Student: The target is a putative bacterial sensory transduction regulator from Corynebacterium.

Target sequence: MSTEFPLVTPERLTHILAGYGVVPEIDGDYLAAELDGLFLLMQIQAPQVMRMAVIRENVPIAAERFPELEAWSGFSNRMSMFGKTVVGSDADSGVFVRRDCAFPIRNGASDEQLQEWIDAGFESAFELFDALRFDLNLP

Starting nanobody: QVQLVESGGGLVQPGGSLRLSCAASRSISVMYKVGWYRQAPGKERESVASHFSSGRTNYADSVKGRFTISRDNAKNTVYLQMNSLKPEDTAVYYCTTELGGWEPPSWGQGTQVTVSS

The predicted pose of the binder on its target:
Amino acid sequence: MSTEFPLVTPERLTHILAGYGVVPEIDGDYLAAELDGLFLLMQIQAPQVMRMAVIRENVPIAAERFPELEAWSGFSNRMSMFGKTVVGSDADSGVFVRRDCAFPIRNGASDEQLQEWIDAGFESAFELFDALRFDLNLP
Amino acid sequence: QVQLVESGGGLVQPGGSLRLSCAASRSISVMYKVGWYRQAPGKERESVASHFSSGRTNYADSVKGRFTISRDNAKNTVYLQMNSLKPEDTAVYYCTTELGGWEPPSWGQGTQVTVSS
């Protein structure tokens, strides 16, 4: 049997997010928030998985360069050990980039583990967005 | 999947106003984007107005200054206030919600708006 780790809950995630200065909106197992102009979405897909996405919309790249962004995202996904990159474009959002992560939670998590997982998800997204700016020569 | 039910459509004279409502079966407070699309006969569905979780809004050029999107999270309802209506605004109007791209957007069944001179 697994060690005694508490279940992952929206309340525990909210506590961790408070350390980032963020108060999420909650609907069942979904949490959503804004952080530094980014959209955070989390879901507890009980019992196995917690999902986390960080979305940057309105990326300052000309629309005609979208094929370059798609190629870059393919490279990012091919080289990534952690997380998935999704890119898209539409008239409303402009160009957007999303970083997806998932964490196994069937056996729960200690507070320390949960903190580290959330920190890793944010770090992965921020590193991706920095690489986006540098690799595509954006402001 | 979210159920969306539009209401408030109807027949109106040019220059008139209508307010469309969209009732959602789950909380819209976690939705990345809510919006209104329209489809006129023989045309493709087009975006009319969007309201993002950040509070940012976006409007089609043809409706800027005349249409206003809003949401009421407490009532799980999205609104489209349409003023100074023109015959060109005649279409079926659809409500949509998007949960960050993890799932396909949800769509309502539409409400008819007819602007007749």

All structures and effects on binding here are computed, not measured. What does the mutant with S27->K and G101->L do?

Tutor: Predicted binding is weaker. In CDR1, K27 keeps the serine's contact with target D27 and adds hydrogen bonds to it and the target's I26 backbone. In CDR3, L101 rests against target L41, I55 and R98, but the glycine's backbone bond to R98 disappears, as does binder S53's bond to target E34. The losses may outweigh the gains. The starting design remains the parent.

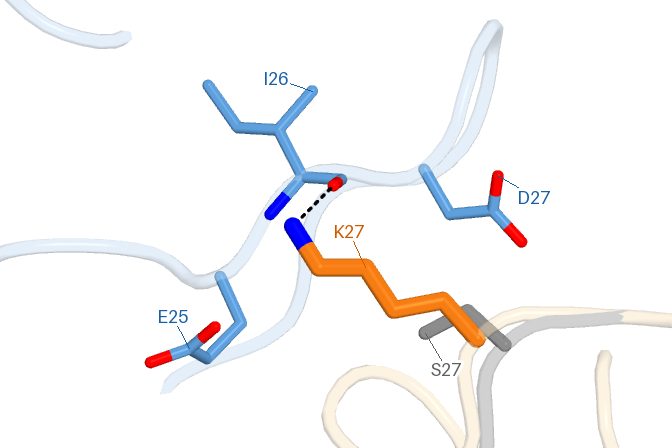
S27->K near target E25, I26 and D27, with the old side chain gray, the new one orange and target residues blue. Here and below, any dashes link polar atoms that lie close in one sampled model; only those that persist from model to model count as bonds in the text.

Student: What about S53->L in CDR2?

Tutor: It weakens predicted binding. The serine hydrogen-bonds to target E34 and touches F39. Leucine reaches target A32 as well as F39, but has no hydroxyl to offer the glutamate, which is probably a poor exchange.

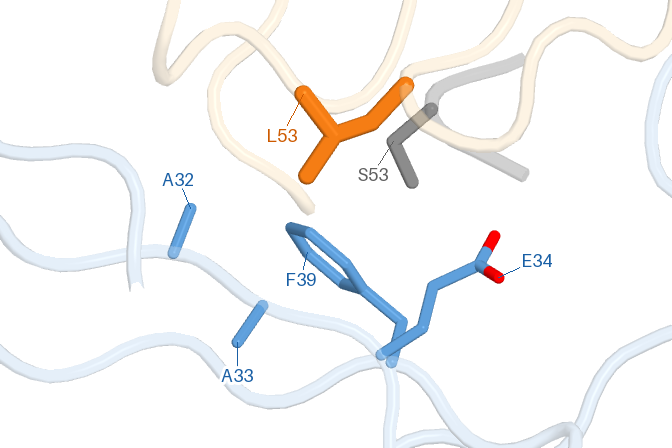
S53->L beside target A32, E34 and F39.

Student: And K33->H in CDR1 with N58->Y in CDR2?

Tutor: This mutant is also predicted to bind more weakly. Binder K33 forms a salt bridge with target D92, whereas the shorter, mostly neutral histidine finds no lasting partner. Y58 lies against D92, which the asparagine only grazed. Losing the charge pair is a plausible cause, though the replacements are not separated.

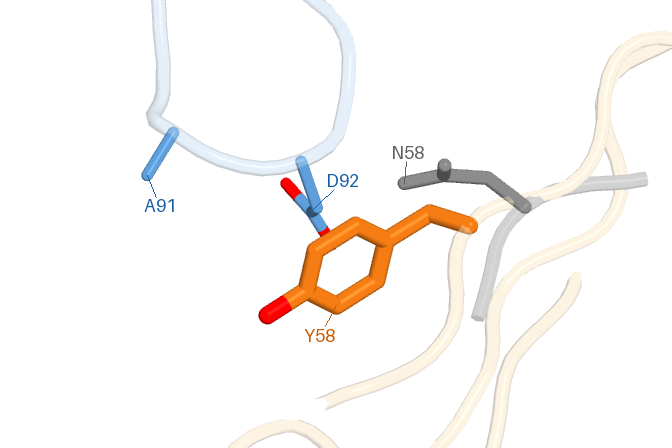
N58->Y next to target A91 and D92.

Student: How does Y32->I in CDR1 fare with G100->D in CDR3?

Tutor: Predicted binding is far weaker. In the parent, Y32 touches target F39 and hydrogen-bonds to E57, while G100's backbone bonds to target R98. The mutant cannot be placed reliably, so its contacts are unknown. It may miss the aromatic ring, the glycine's flexibility, or both.

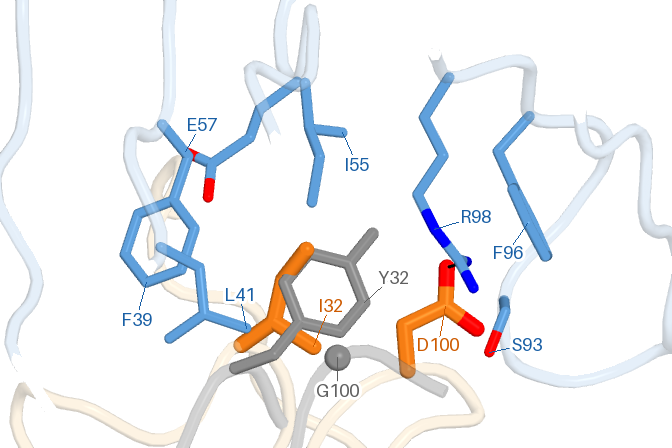
Y32->I and G100->D among target F39, L41, I55, E57 and R98.

Student: What happens with F52->A in CDR2?

Tutor: Modelled binding weakens. The ring covers target D92 and S93, while alanine hardly reaches D92. CDR1 contacts change too: binder M31 gains some, but binder R26 loses its salt bridge to target D27. The ring may help seat the whole nanobody.

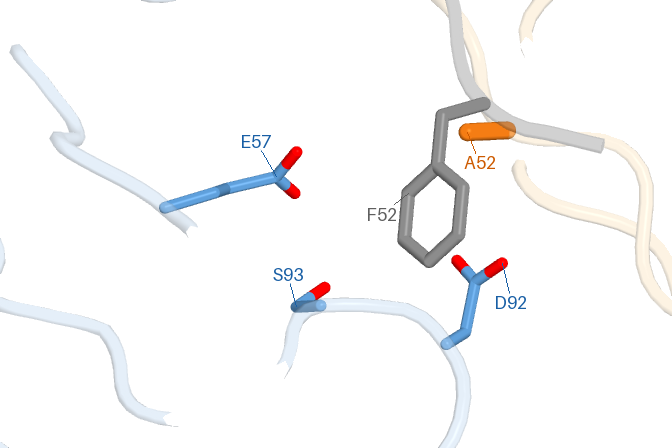
F52->A facing target E57, D92 and S93.

Student: And S29->V in CDR1?

Tutor: The prediction is weaker binding. Both residues touch target E25, so the local contact explains little. Farther away, binder S53 and S54 lose their hydrogen bonds to target E34, perhaps because the branched valine shifts how the loops sit.

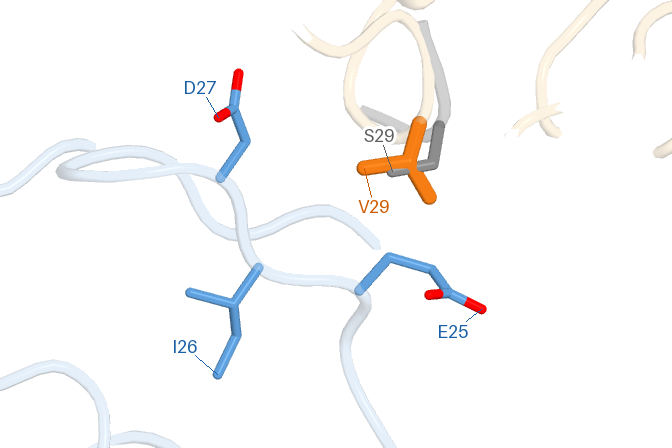
S29->V alongside target E25, I26 and D27.

Student: What do Y32->V and the CDR3 replacement E103->V do together?

Tutor: They make predicted binding much weaker. Gone are the ring that met target F39 and E57 and the carboxylate that hydrogen-bonded to target Y30. No dependable bound structure emerges. Both mutants with a branched aliphatic residue at binder position 32 fare badly, suggesting the ring matters, although each carries another replacement.

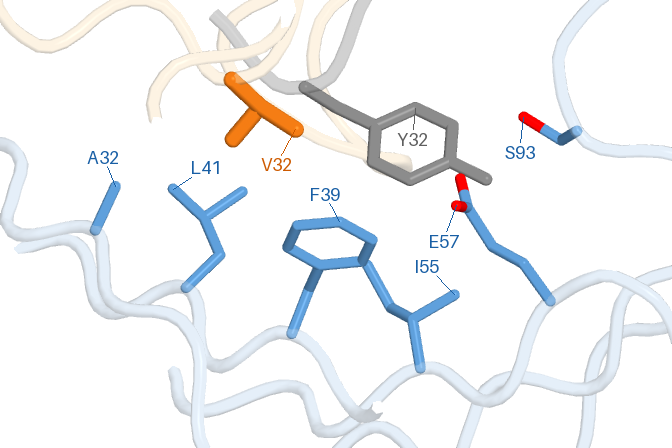
Y32->V near target F39, I55 and E57.

Student: What about S50->A in CDR2?

Tutor: Predicted binding is essentially unchanged. Alanine still touches target D92 without the serine's hydrogen bond, and binder S29 gains a bond to target E25. The hydroxyl seems dispensable, perhaps because D92 has other partners, including binder K33. The parent keeps its serine.

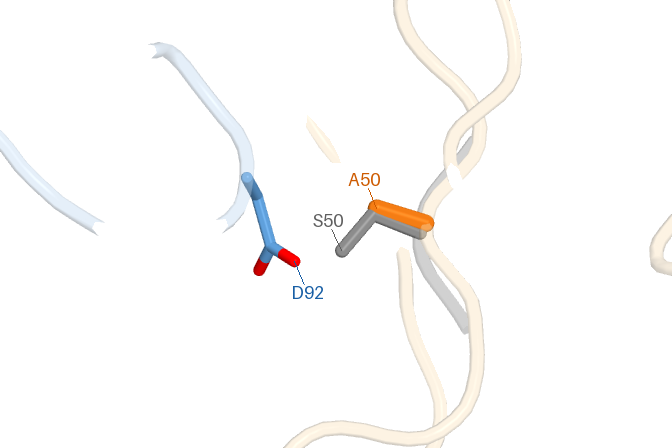
S50->A beside target D92.

Student: And L99->V in CDR3?

Tutor: Here computed binding is weaker. Leucine and valine both sit against target Y30 and L41, so the contacts do not explain the difference. The shorter valine may fill the space less snugly.

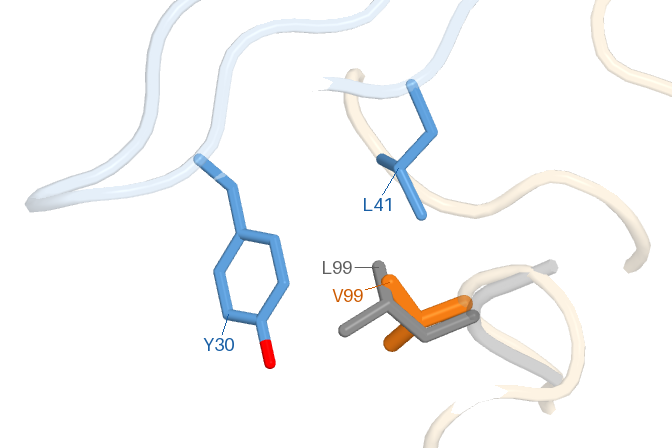
L99->V with target Y30 and L41.

Student: What comes of S29->A with Y32->F?

Tutor: Predicted binding is stronger, and this mutant becomes the parent. A29 touches target E25 as the serine did. F32 gives up the hydrogen bond to target E57 but stays against it and F39, and adds I55. A plain aromatic ring may suit this largely hydrophobic patch, though the gain belongs to the pair.

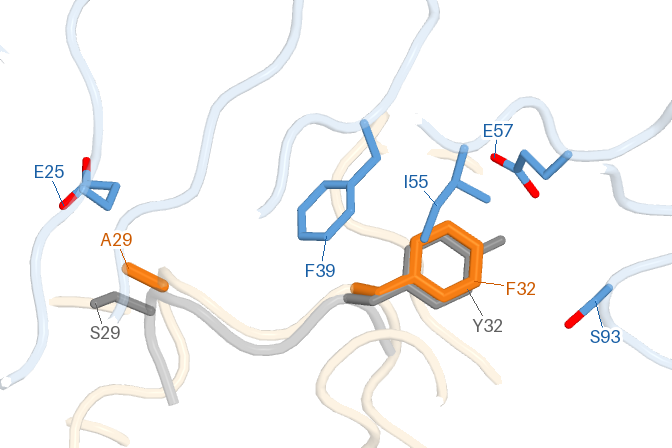
Y32->F and S29->A with target E25, F39, I55 and E57.

Student: How about M31->Y in CDR1 with G101->S?

Tutor: That gives far weaker predicted binding. Like the methionine, Y31 only brushes target F39. S101 makes a backbone hydrogen bond to target R98, which the glycine scarcely reaches in this parent. These contacts do not account for the drop.

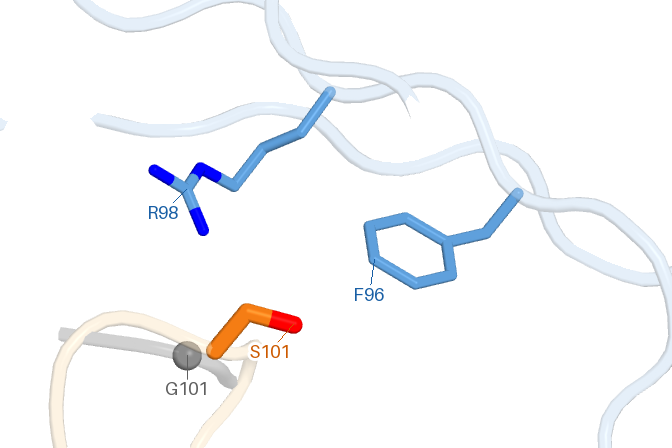
G101->S near target F96 and R98.

Student: What does V30->I in CDR1 do?

Tutor: It strengthens predicted binding and is carried forward. Valine lies against target E25, I26, D27 and A32; in this model, isoleucine meets target E25, D27, A32 and now Y30. Its extra carbon probably fills the space beside that aromatic ring better.

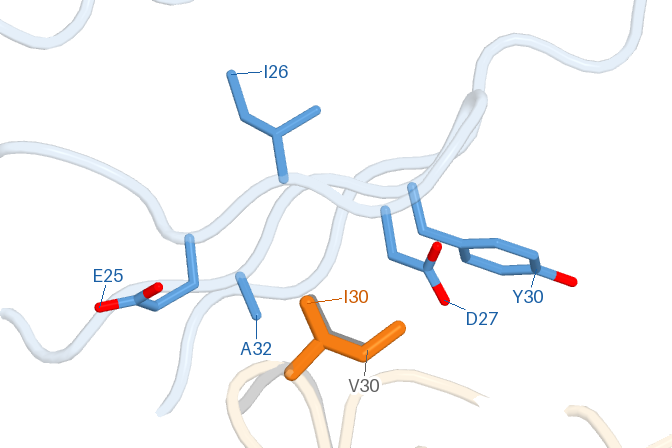
V30->I among target E25, I26, D27, Y30 and A32.

Student: And N58->Y with the CDR3 replacement W102->F?

Tutor: Binding is predicted to be stronger, so both join the parent. Y58 settles against target A91 and D92, which the asparagine only skimmed. F102 loses the tryptophan's contact with target Y30 but keeps L41, M42, Q43, R51, M52 and A53. Hydrogen bonds from binder Y37 and S47 to target D92 disappear, as does binder G100's to target R98, so better packing may compensate. Neither replacement can take sole credit, and N58->Y also appeared in the unfavorable pairing with K33->H.

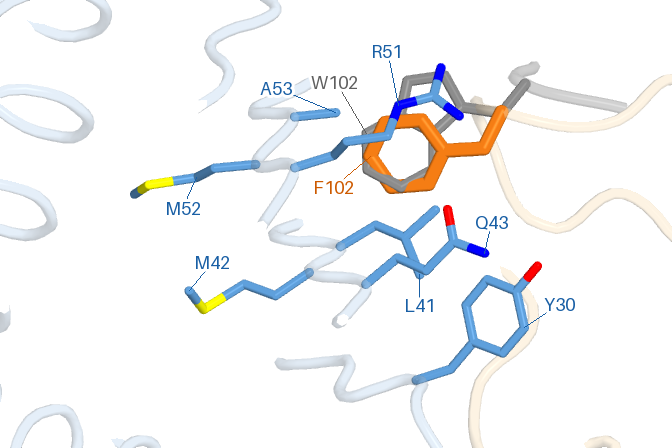
W102->F against target Y30, L41, Q43, R51 and A53.

Student: What about R26->K with F32->Y, both in CDR1?

Tutor: Predicted binding is weaker than the parent's. Arginine forms a salt bridge with target D27 and leans on target Y30; lysine, despite the same charge, merely touches D27. Y32 regains the hydrogen bond to target E57 and keeps the ring's contacts. The lost arginine interactions are a likely cost, but the hydroxyl could contribute.

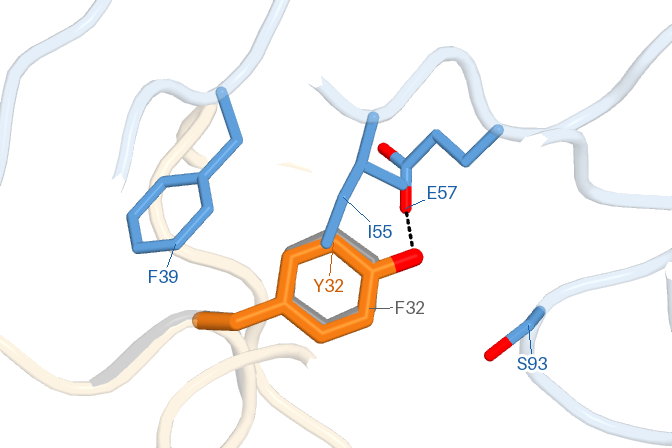
F32->Y beside target F39, I55 and E57.

Student: How does I30->S with G101->F fare?

Tutor: Much weaker binding is predicted, with no trustworthy placement of the mutant. Serine is probably too small and polar to replace isoleucine against target E25, I26, D27, Y30 and A32. Phenylalanine might also crowd target L41 and R98, which the glycine just grazed.

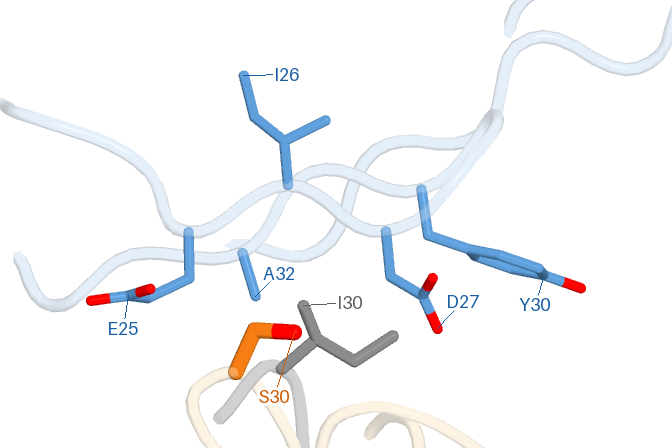
I30->S laid onto the earlier design's pose, near target E25, I26, D27, Y30 and A32.

Student: And I30->T alone?

Tutor: Predicted binding is far weaker. Threonine retains target E25 and A32 but loses I26, D27 and Y30. Elsewhere, despite some new contacts, binder R56 loses its salt bridge to target E57. Threonine is branched like valine and isoleucine, so the series suggests that this position depends on hydrophobic bulk.

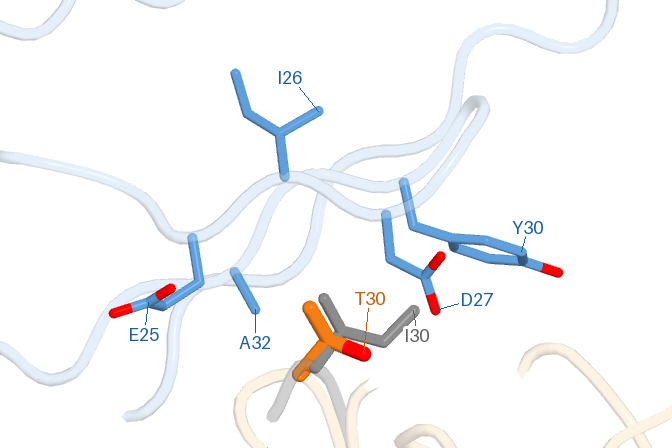
I30->T facing target E25, I26, D27, Y30 and A32.

Student: What happens with G100->S?

Tutor: It comes out weaker in predicted binding. Both residues make only glancing contact with target L41, I55 and R98, but binder F102 loses touch with target M42. Glycine may allow a CDR3 shape that positions that ring well.

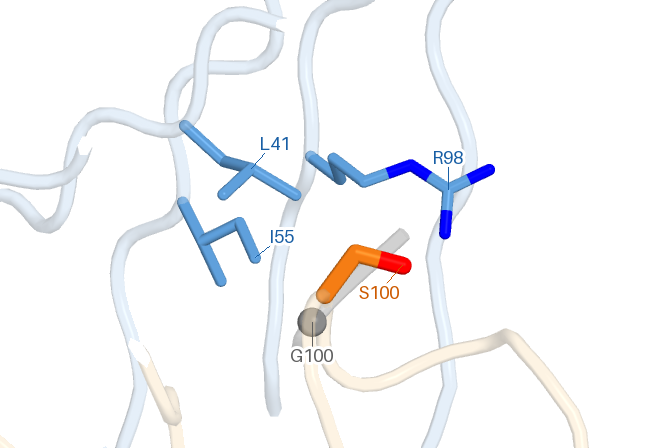
G100->S near target L41, I55 and R98.

Student: And R26->P with the CDR2 replacement S54->P?

Tutor: Modelled binding becomes much weaker. P26 hardly reaches target D27, forfeiting the salt bridge and the contact with target Y30. P54 touches target E34 but loses the serine's backbone hydrogen bond to it, consistent with proline having no backbone NH. Either proline could also distort its loop.

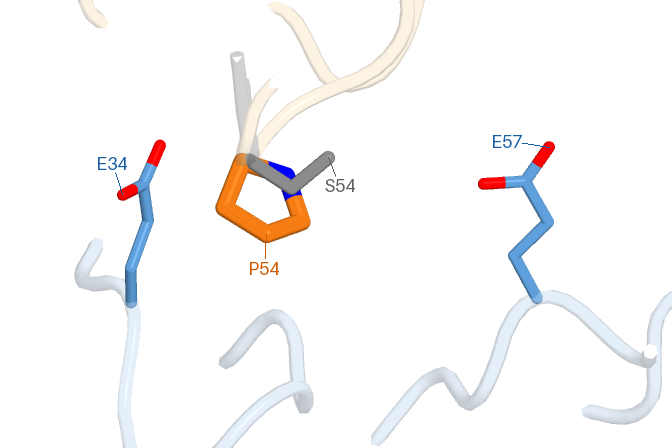
S54->P beside target E34 and E57.

Student: Which design is best overall?

Tutor: The parent carrying S29->A, V30->I, Y32->F, N58->Y and W102->F. Its predicted binding is far stronger than the starting nanobody's, and its interface is modelled with confidence.

Final sequence: QVQLVESGGGLVQPGGSLRLSCAASRSIAIMFKVGWYRQAPGKERESVASHFSSGRTYYADSVKGRFTISRDNAKNTVYLQMNSLKPEDTAVYYCTTELGGFEPPSWGQGTQVTVSS

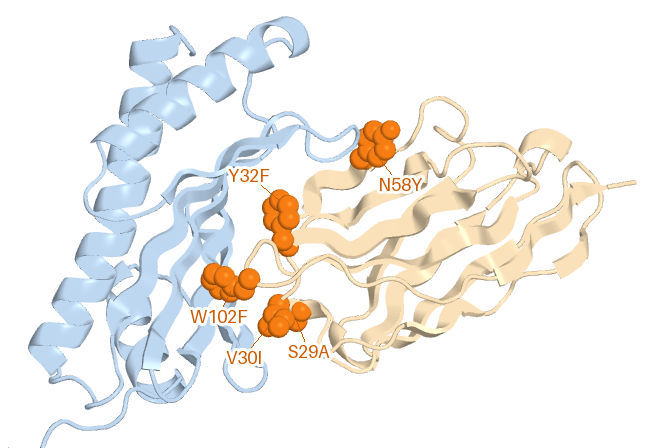
The whole final complex, with the target pale blue, the binder pale orange and side chains that differ from the start as orange spheres.

Student: So what does this target want from a binder?

Tutor: The predictions favor hydrophobic side chains against its strands. The clearest case is binder position 30, near target Y30 and A32, where isoleucine beats valine and threonine does badly. Leucine is preferred to valine at binder position 99, against target Y30 and L41. Aromatic rings suit binder position 32, by target F39 and I55, and position 102, over the surface around target L41 and A53. Binder F52 and Y58 cover the target's D92 loop. The support for binder A29, F32, Y58 and F102 comes only from paired replacements.

Around that packing, the favored design gives the target's acidic residues partners: binder R26 pairs with target D27, binder K33 with target D92, and binder R56 with target E57, while binder S53 and the S54 backbone hydrogen-bond to target E34. The hydroxyl of binder S50 appears optional.

The predictions argue against giving up those salt bridges or the bonds to E34, shrinking binder F52, putting valine at binder position 29, or making position 30 polar. Binder G100 and G101 are best left as glycines: every mutant replacing either has weaker predicted binding, although only G100->S isolates the effect.